Target, a SAM-dependent methyltransferase from Sphingomonadaceae: MVDMFPQGEPQLAPGQRVGVGRMMAGGVNKPRQGNDFYPTPPACTRALIAAERRAMVEALGADLYSPIWEPCGRGGAIMAELRRAGFDVIGTDIVADSAHGVTQQDLLTAKQAHSQVVVTNPPFALAEQMIRHLWLDLRVDYMALMLKATYWHAEVRTGLFHQTRPARIYALNWRPDFLGGGAPTMDVIWCIWQRGWADACAYHVLGPASGPNLFSENEVS

Starting design, an 86-residue minibinder: DDDDDNLTEEERQEQLRGLLKKARQLRGQMKKEGEEDEEAKETIEEIIDGLENPPTPAEQKKYKKMLHKLVLRVIDNWDEEAREEQ

Predicted complex (target, then binder):
Amino acid sequence: MVDMFPQGEPQLAPGQRVGVGRMMAGGVNKPRQGNDFYPTPPACTRALIAAERRAMVEALGADLYSPIWEPCGRGGAIMAELRRAGFDVIGTDIVADSAHGVTQQDLLTAKQAHSQVVVTNPPFALAEQMIRHLWLDLRVDYMALMLKATYWHAEVRTGLFHQTRPARIYALNWRPDFLGGGAPTMDVIWCIWQRGWADACAYHVLGPASGPNLFSENEVS
Amino acid sequence: DDDDDNLTEEERQEQLRGLLKKARQLRGQMKKEGEEDEEAKETIEEIIDGLENPPTPAEQKKYKKMLHKLVLRVIDNWDEEAREEQ
Repeated sequence: MVDMFPQGEPQLAPGQRVGVGRMMAGGVNKPRQGNDFYPTPPACTRALIAAERRAMVEALGADLYSPIWEPCGRGGAIMAELRRAGFDVIGTDIVADSAHGVTQQDLLTAKQAHSQVVVTNPPFALAEQMIRHLWLDLRVDYMALMLKATYWHAEVRTGLFHQTRPARIYALNWRPDFLGGGAPTMDVIWCIWQRGWADACAYHVLGPASGPNLFSENEVS
Repeated sequence: DDDDDNLTEEERQEQLRGLLKKARQLRGQMKKEGEEDEEAKETIEEIIDGLENPPTPAEQKKYKKMLHKLVLRVIDNWDEEAREEQ
């Protein structure tokens, strides 16, 4: 990601970031997909689950049937991988997507959390507002958000970091292919908030990974 | 915990159904993965038997906590196996 200004000021030049329907660090010649929707590649979510499933189970607590909430769930990509791993999931998005069981809700106006455990890939332009709303207003116990790798390399985001205080950051050691074209240009992180985390924010490197599912759909006799 | 002390009977039965579903799913996955932890295998059977018997409210609260601890133990076992294979 290129810093056009002090890192905390998300200023877009026409055609470089908005005119092609996504924020990009380099030139991609492919046309925009309609309505600017780019599902999270499954390897990203699988790696998160392998690293964080213990913390997710801890945050769900003894109510293991409680769902994980995906508030930017259009397309169902993260939801599908969480369900494959054995979690129940509730999906909302500002744009309804009944084909994937995603009901319409603007996260920023939600007055109650659907779950204390959140996993999502938010629109980058709204990431700060969504972080504040989830953590400070709705007061969820756990959230994992995908962000640009340089998200915290911004003076104006210093207050957000200290006020919400992430627990762990995972640098993905590959570039996910959001467009499917085989030439991705964006580095990303998973950023984790966990209520009650007393230590400094831990920084990890995360490679592609998968592990056993926690719960099978059918019991094997 | 203390929220379970305030459940209506209908809410308790809904919780029981959810716990039993998750317990049966965990047992199935443990079998699929070839779980070798004998104590974990005995614990999941105790939980399922207790939830099917059916439990008193106090017993249900106990099995709920046991299941949560068992899930964490099974995750720890699988994570340790992955590290040993590196």

The site on the target comprised a helix bearing Arg53, Arg54, Val57 and Glu58, the following loop from Gly61 to Tyr65, and further loop segments at Gly86–Asp88 and Pro212–Ser216. Binder helix 1 ran from target Tyr65 past Asp88 and Phe215 to Pro212, while binder helix 3 lay mainly against the target helix and the loop after it. All structures and binding outcomes here were computed, and none rests on an experimental measurement. Each mutant was compared with its parent, the best design up to that point.

The Asp1→Ser/Lys31→Val mutant left predicted binding essentially unchanged. Neither binder position, one at the N-terminus and the other in helix 1, made a lasting contact with the target before or after its charge was removed. The changes were not kept.

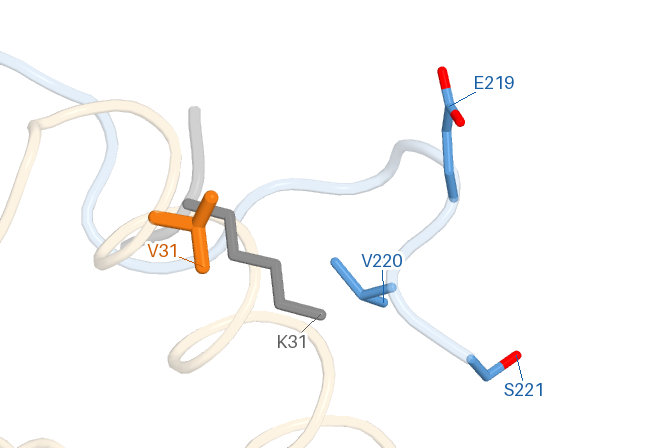
Lys31→Val, with the old side chain in gray, the new one in orange and target Glu219, Val220 and Ser221 in blue. These views use one predicted model apiece and draw its polar contacts as dashes; some don't hold up in repeat predictions, and the text doesn't count them.

Lys69→Gln had a neutral predicted effect. This helix 3 position did not engage the target as either lysine or glutamine. Binder Gln25 gained a hydrogen bond to target Glu217, with no evident benefit, and the starting design remained the parent.

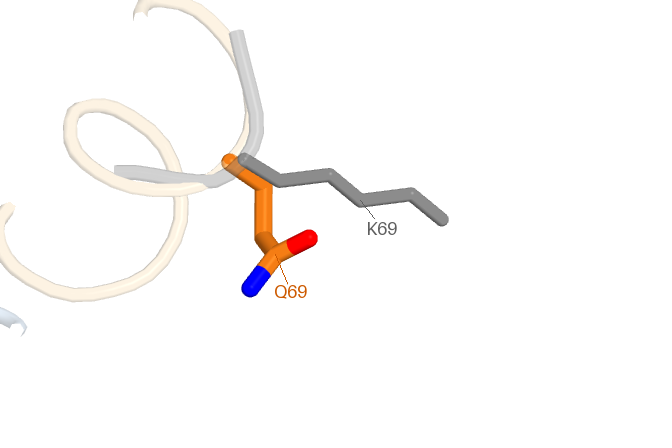
Lys69→Gln, with no target residue near enough to be shown.

With Lys64→Tyr, predicted affinity was lower. The helix 3 lysine had rested against target Ala62 and Asp63 and formed a salt bridge with the latter. Tyrosine still touched both, reached target Tyr65 and hydrogen-bonded to the Ala62 backbone, but it carried no positive charge. The lost ion pair probably outweighed the added contacts, and lysine was retained.

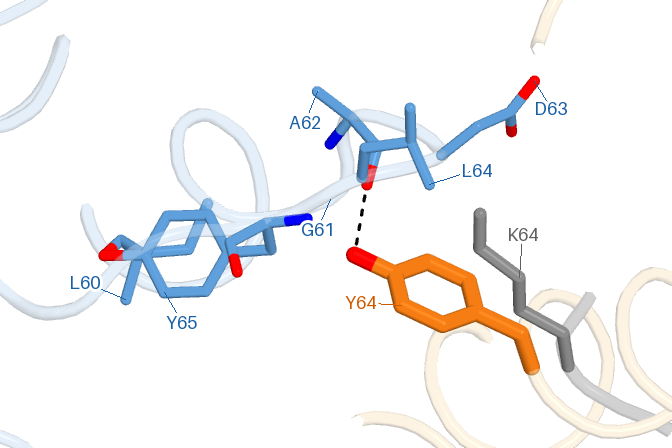
Lys64→Tyr beside target residues Leu60 to Tyr65.

Lys22→Ile/Gly28→Ile gave weaker predicted binding and was dropped. In helix 1, Lys22 had combined packing against target Leu64 and Phe215 with a hydrogen bond to the Gly86 backbone and a salt bridge to Asp88. Isoleucine kept the packing and added target Tyr65, but lost both polar interactions. Binder Ile28 lay against target Ser216 and Glu219, which glycine had only grazed. This mutant alone could not separate the effects of the two changes.

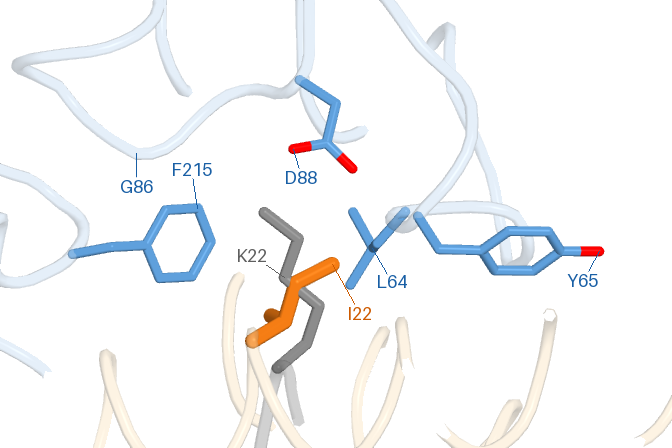
Lys22→Ile among target Leu64, Tyr65, Gly86, Asp88 and Phe215.

The predicted effect of Lys22→Leu was negative. Like isoleucine, leucine contacted target Leu64, Tyr65 and Phe215 while giving up the bonds to Gly86 and Asp88. As a single change, it suggested that the ammonium group of lysine supplied something that hydrocarbon packing could not replace. Lys22 stayed.

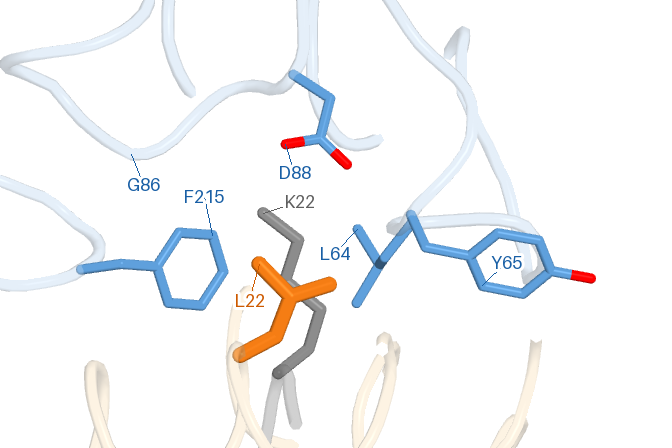
Lys22→Leu with target Leu64, Tyr65, Gly86, Asp88 and Phe215.

For Lys31→Glu, predicted affinity was similar to the parent's. The charge was reversed at a helix 1 position where neither side chain held a stable contact with the target, which likely explained the indifference. The change was not adopted.

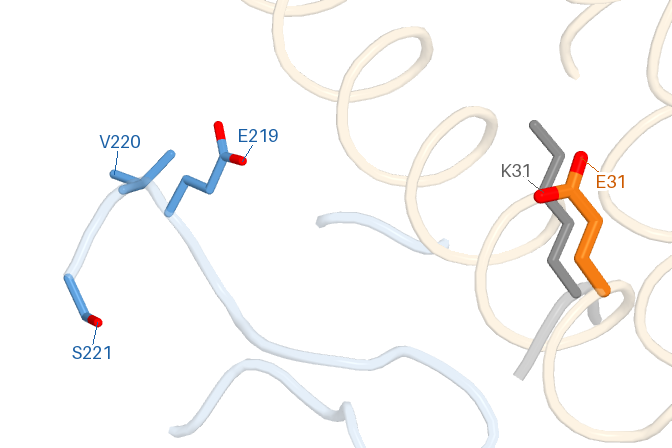
Lys31→Glu with target Glu219, Val220 and Ser221.

Gln29→Ser/Tyr63→Leu made predicted binding stronger. Gln29, in helix 1, had lain across target residues Asn213 to Ser216. The shorter serine still touched Leu214 and formed hydrogen bonds to the backbone of Asn213, Leu214 and Ser216. Binder position 63, in helix 3, had no persistent target contact in either form, while neighbouring Lys64 lost its packing against target Asp63. A small hydroxyl side chain can fit closely against an exposed loop backbone, making Ser29 a plausible contributor, but neither change was tested alone. This mutant became the parent.

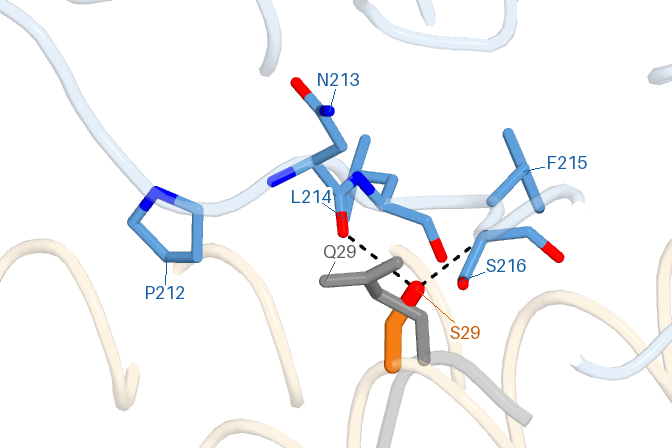
Gln29→Ser alongside target residues Pro212 to Ser216.

Glu33→Tyr made no appreciable difference to predicted binding. The helix 1 glutamate had touched target Pro212, and the aromatic ring extended that contact to Asn213. Covering more of this edge of the site apparently added little, and Glu33 was retained.

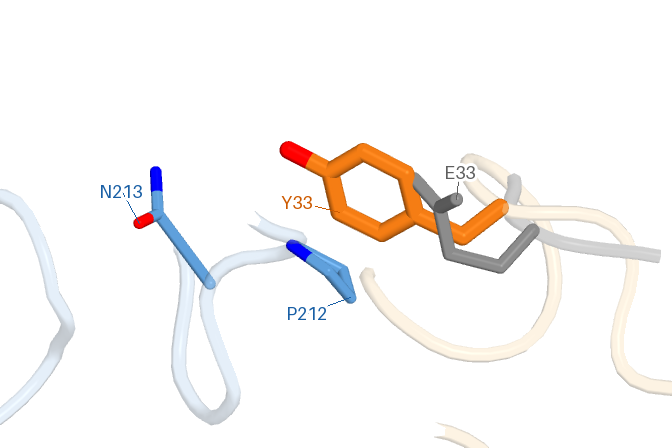
Glu33→Tyr with target Pro212 and Asn213.

After Lys22→Arg, predicted affinity stayed about level. Arginine preserved the salt bridge to target Asp88, the hydrogen bond to the Gly86 backbone and the contact with Phe215, and it added a hydrogen bond to the Leu64 backbone. Elsewhere, binder Ser29 lost its packing against target Leu214, and binder His68 its hydrogen bond to the target Gly61 backbone. Set beside the aliphatic replacements, this was consistent with a preference for a positively charged hydrogen-bond donor at position 22. The parent kept its lysine.

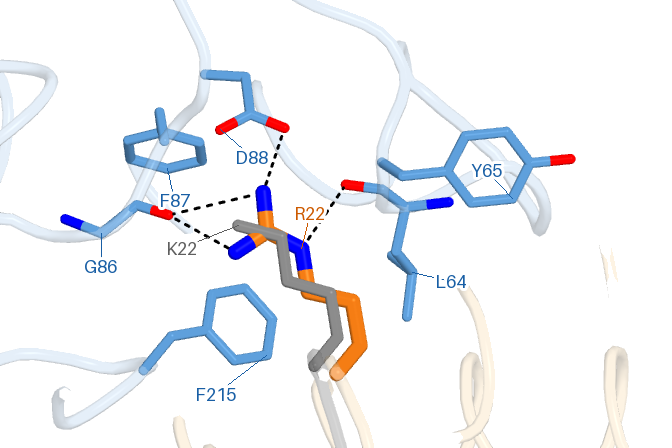
Lys22→Arg with target Leu64, Tyr65, Gly86, Phe87, Asp88 and Phe215.

Leu19→Ile had a positive predicted effect and was carried forward. Both isomers packed against target Tyr65 from helix 1. New contacts appeared elsewhere, between binder Arg24 and target Glu219 and between binder His68 and target Val57. The β-branched side chain may have seated the binder a little differently, although the contacts at position 19 itself did not explain the gain.

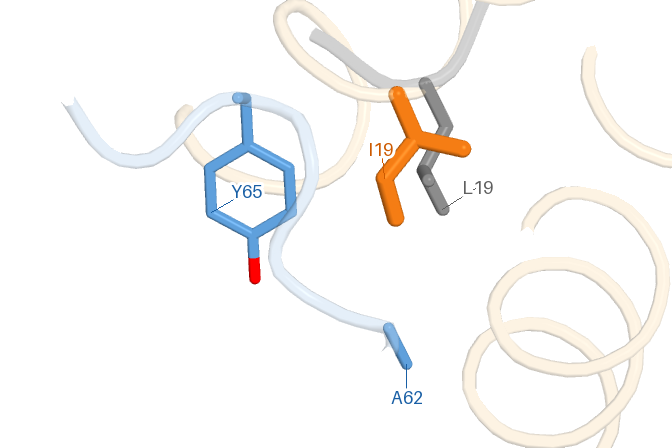
Leu19→Ile near target Ala62 and Tyr65.

The Gly18→Leu mutant had higher predicted affinity. Glycine, lacking a side chain, had only brushed target Tyr65, whereas leucine packed against it. Binder Ile19 now also reached target Leu64, and binder Lys64 hydrogen-bonded to Tyr65. Leucine probably helped by covering more of the aromatic ring, and its greater helix propensity may also have steadied helix 1. This mutant became the parent.

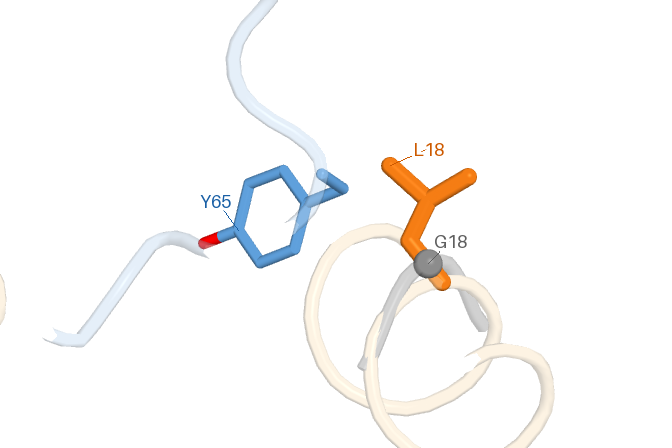
Gly18→Leu next to target Tyr65.

With Lys22→Arg/Leu67→Tyr, predicted binding was much weaker. Arg22 maintained the interactions with target Gly86, Asp88 and Phe215, but not the packing that lysine made against Leu64 and Tyr65 in this parent. In helix 3, Tyr67 contacted target Leu64, as leucine had; binder Ile19 lost contact with that residue and binder Val71 gained it. The earlier tolerance of Arg22 suggested that the bulkier, more polar tyrosine fitted poorly here. However, the parent had since changed and Tyr67 was not examined alone, so the cause remained uncertain. Both changes were discarded.

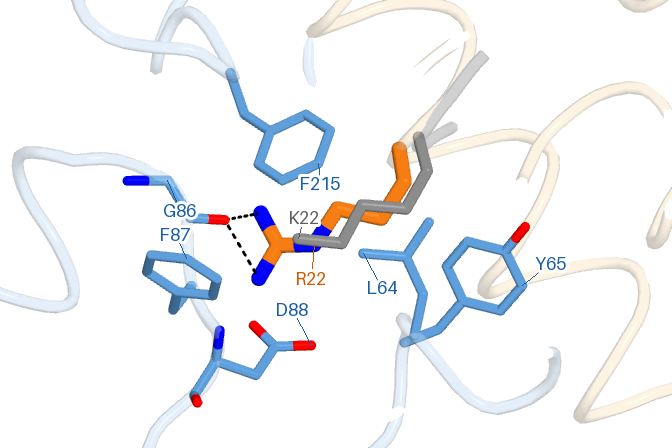
Lys22→Arg in the double mutant, with target Leu64, Tyr65, Gly86, Phe87, Asp88 and Phe215.

Lys32→Ile was neutral in its predicted effect. The helix 1 lysine had made only glancing contact with target Ser216, and isoleucine merely skimmed Ser216 and Val220. It probably buried too little surface to matter and was not retained.

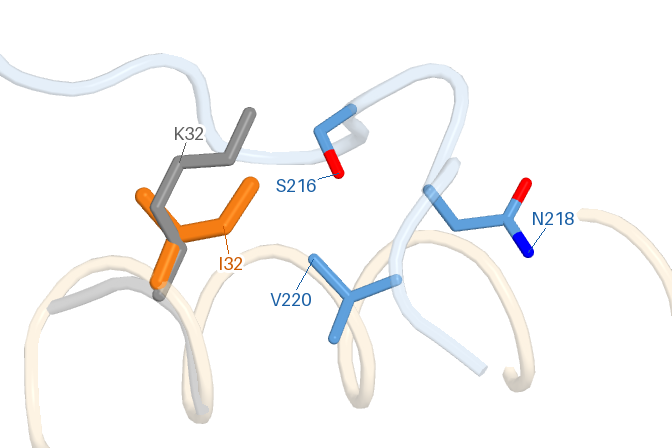
Lys32→Ile with target Ser216, Asn218 and Val220.

Asp4→Glu left predicted affinity about where it was. This residue in the binder's N-terminal loop sat near target Asp63, and lengthening it by a methylene group still left two negative charges close together. Any repulsion presumably persisted, and the parent was unchanged.

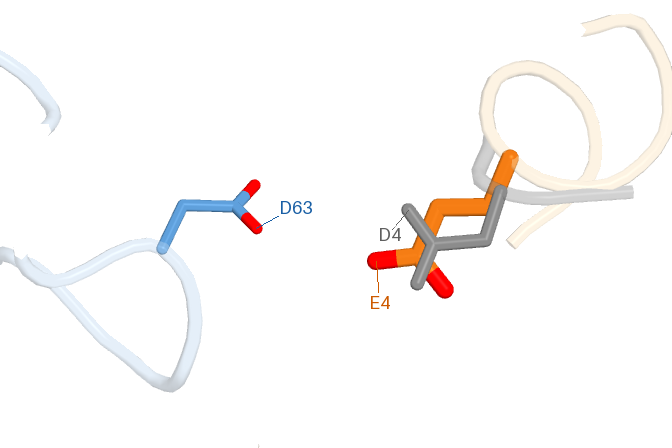
Asp4→Glu with target Asp63.

Ile19→Trp had a large negative predicted effect. Isoleucine had contacted target Leu64 and Tyr65, but tryptophan reached only Tyr65. Binder Lys22 also lost its packing against both residues, and binder Lys64 its hydrogen bond to Tyr65, although binder His68 gained one to the target Gly61 backbone. The indole was probably too large for a space that had accommodated leucine and isoleucine, disturbing the surrounding side chains. Ile19 was kept.

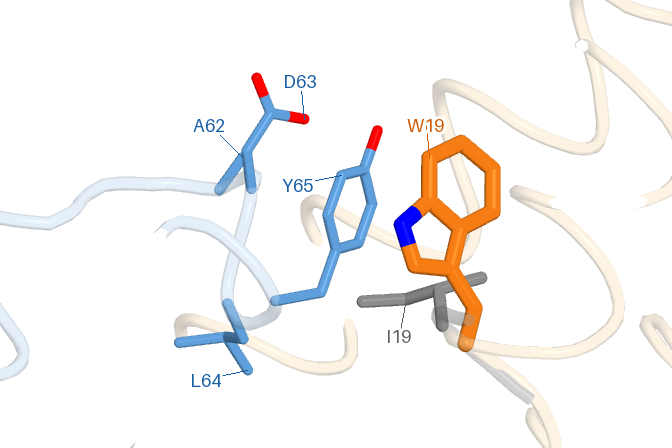
Ile19→Trp beside target Ala62, Asp63, Leu64 and Tyr65.

For Asp76→Tyr, predicted affinity was far lower. The helix 3 aspartate had lain against target Arg54 and formed a salt bridge with it. The mutant could not be placed reliably on the target, so its new contacts were unknown. Loss of the charge pair, the bulk of the ring or both could have been responsible. The change was rejected.

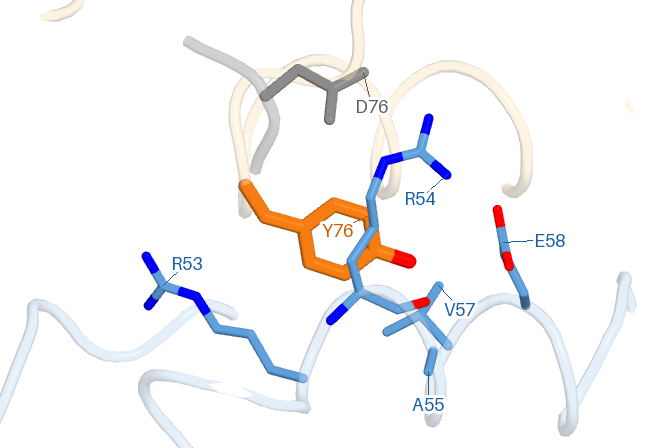
Asp76→Tyr superimposed on the parent's pose, with target Arg53, Arg54, Ala55, Val57 and Glu58.

Leu26→Phe gave predicted binding comparable to the parent's. Either side chain met target Phe215 from helix 1. With phenylalanine, binder Ile19, Val71 and Trp78 lost contact with target Leu64, Leu214 and Asn213, respectively. Pairing two aromatic rings seemed to offer no net advantage over aliphatic packing, and leucine remained.

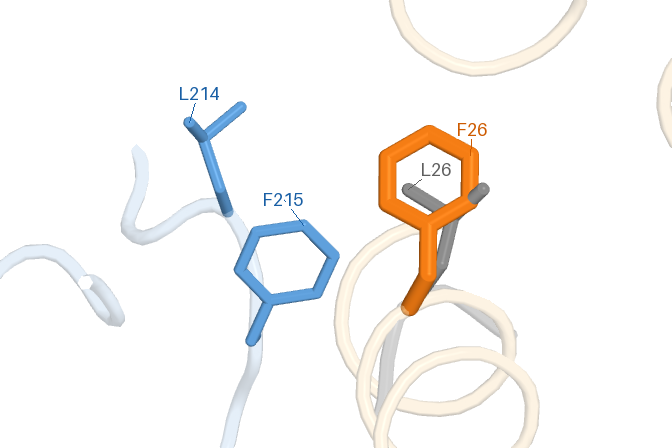
Leu26→Phe with target Leu214 and Phe215.

Gln25→Ser/Ser29→Met produced no clear shift in predicted affinity. Binder Gln25 had packed against target Phe215 and Ser216; serine kept the Phe215 contact and hydrogen-bonded to Ser216, including its backbone. Met29 exchanged the backbone hydrogen bonds of Ser29 for packing along target Asn213, Leu214 and Phe215. Binder Lys22 lost its packing against target Leu64 and Tyr65, as did binder Asp76 against target Arg54. Hydrogen bonds gained at position 25 may have offset those lost one helical turn away, though the changes were not tested separately. Neither was adopted.

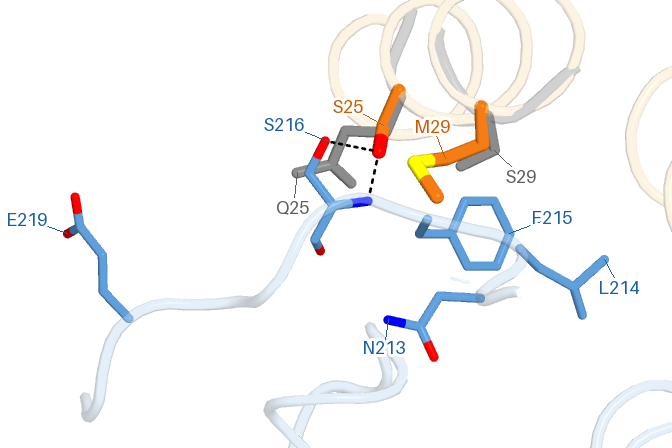
Gln25→Ser/Ser29→Met with target Asn213, Leu214, Phe215, Ser216 and Glu219.

The best design overall carried Gly18→Leu/Leu19→Ile/Gln29→Ser/Tyr63→Leu. Its predicted binding was much stronger than that of the starting design, and its interface was modelled with confidence.

Final sequence: DDDDDNLTEEERQEQLRLILKKARQLRGSMKKEGEEDEEAKETIEEIIDGLENPPTPAEQKKLKKMLHKLVLRVIDNWDEEAREEQ

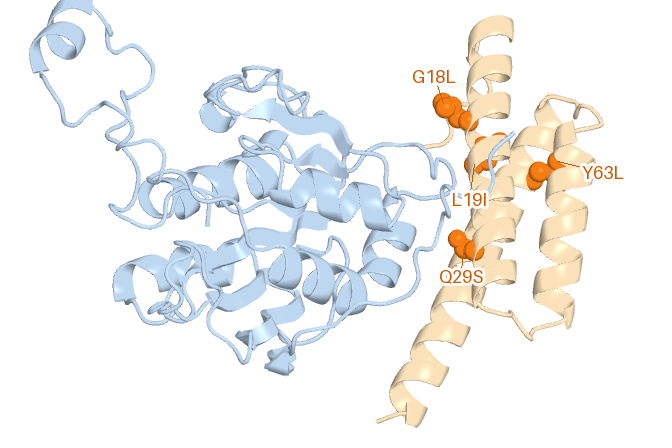
The final complex, with the target in pale blue, the binder in pale orange and side chains differing from the starting design as orange spheres.

Taken together, the predictions favored a binder that surrounded target Tyr65 with medium-sized aliphatic side chains, Leu18 and Ile19, supported by hydrogen bonds from binder Gln15 and Lys64. They also favored complementary charges: lysine or arginine at binder position 22 for target Asp88 and the Gly86 backbone, lysine at 64 for target Asp63, and aspartate at 76 for target Arg54. Along the target's Asn213–Ser216 loop, a small hydrogen-bonding residue such as Ser29 appeared suitable, although its gain came together with Leu63, and Ser25 paired with Met29 did about as well. Either leucine or phenylalanine served at binder position 26 against target Phe215. In helix 3, His68, Val71, Leu72, Ile75 and Trp78 covered the surface around target Val57 and Leu214, and binder Asp79 paired with target Arg53, but these positions were never varied.

The predictions disfavored trading the salt bridges at binder positions 22, 64 and 76 for uncharged aliphatic or aromatic side chains, placing tryptophan at 19, and combining Tyr67 with Arg22. The changes tried at peripheral binder positions 1, 4, 31, 32, 33 and 69 made little difference. The pattern favored overall was close-fitting nonpolar contact around target Leu64 and Tyr65, with the charge pairs left intact.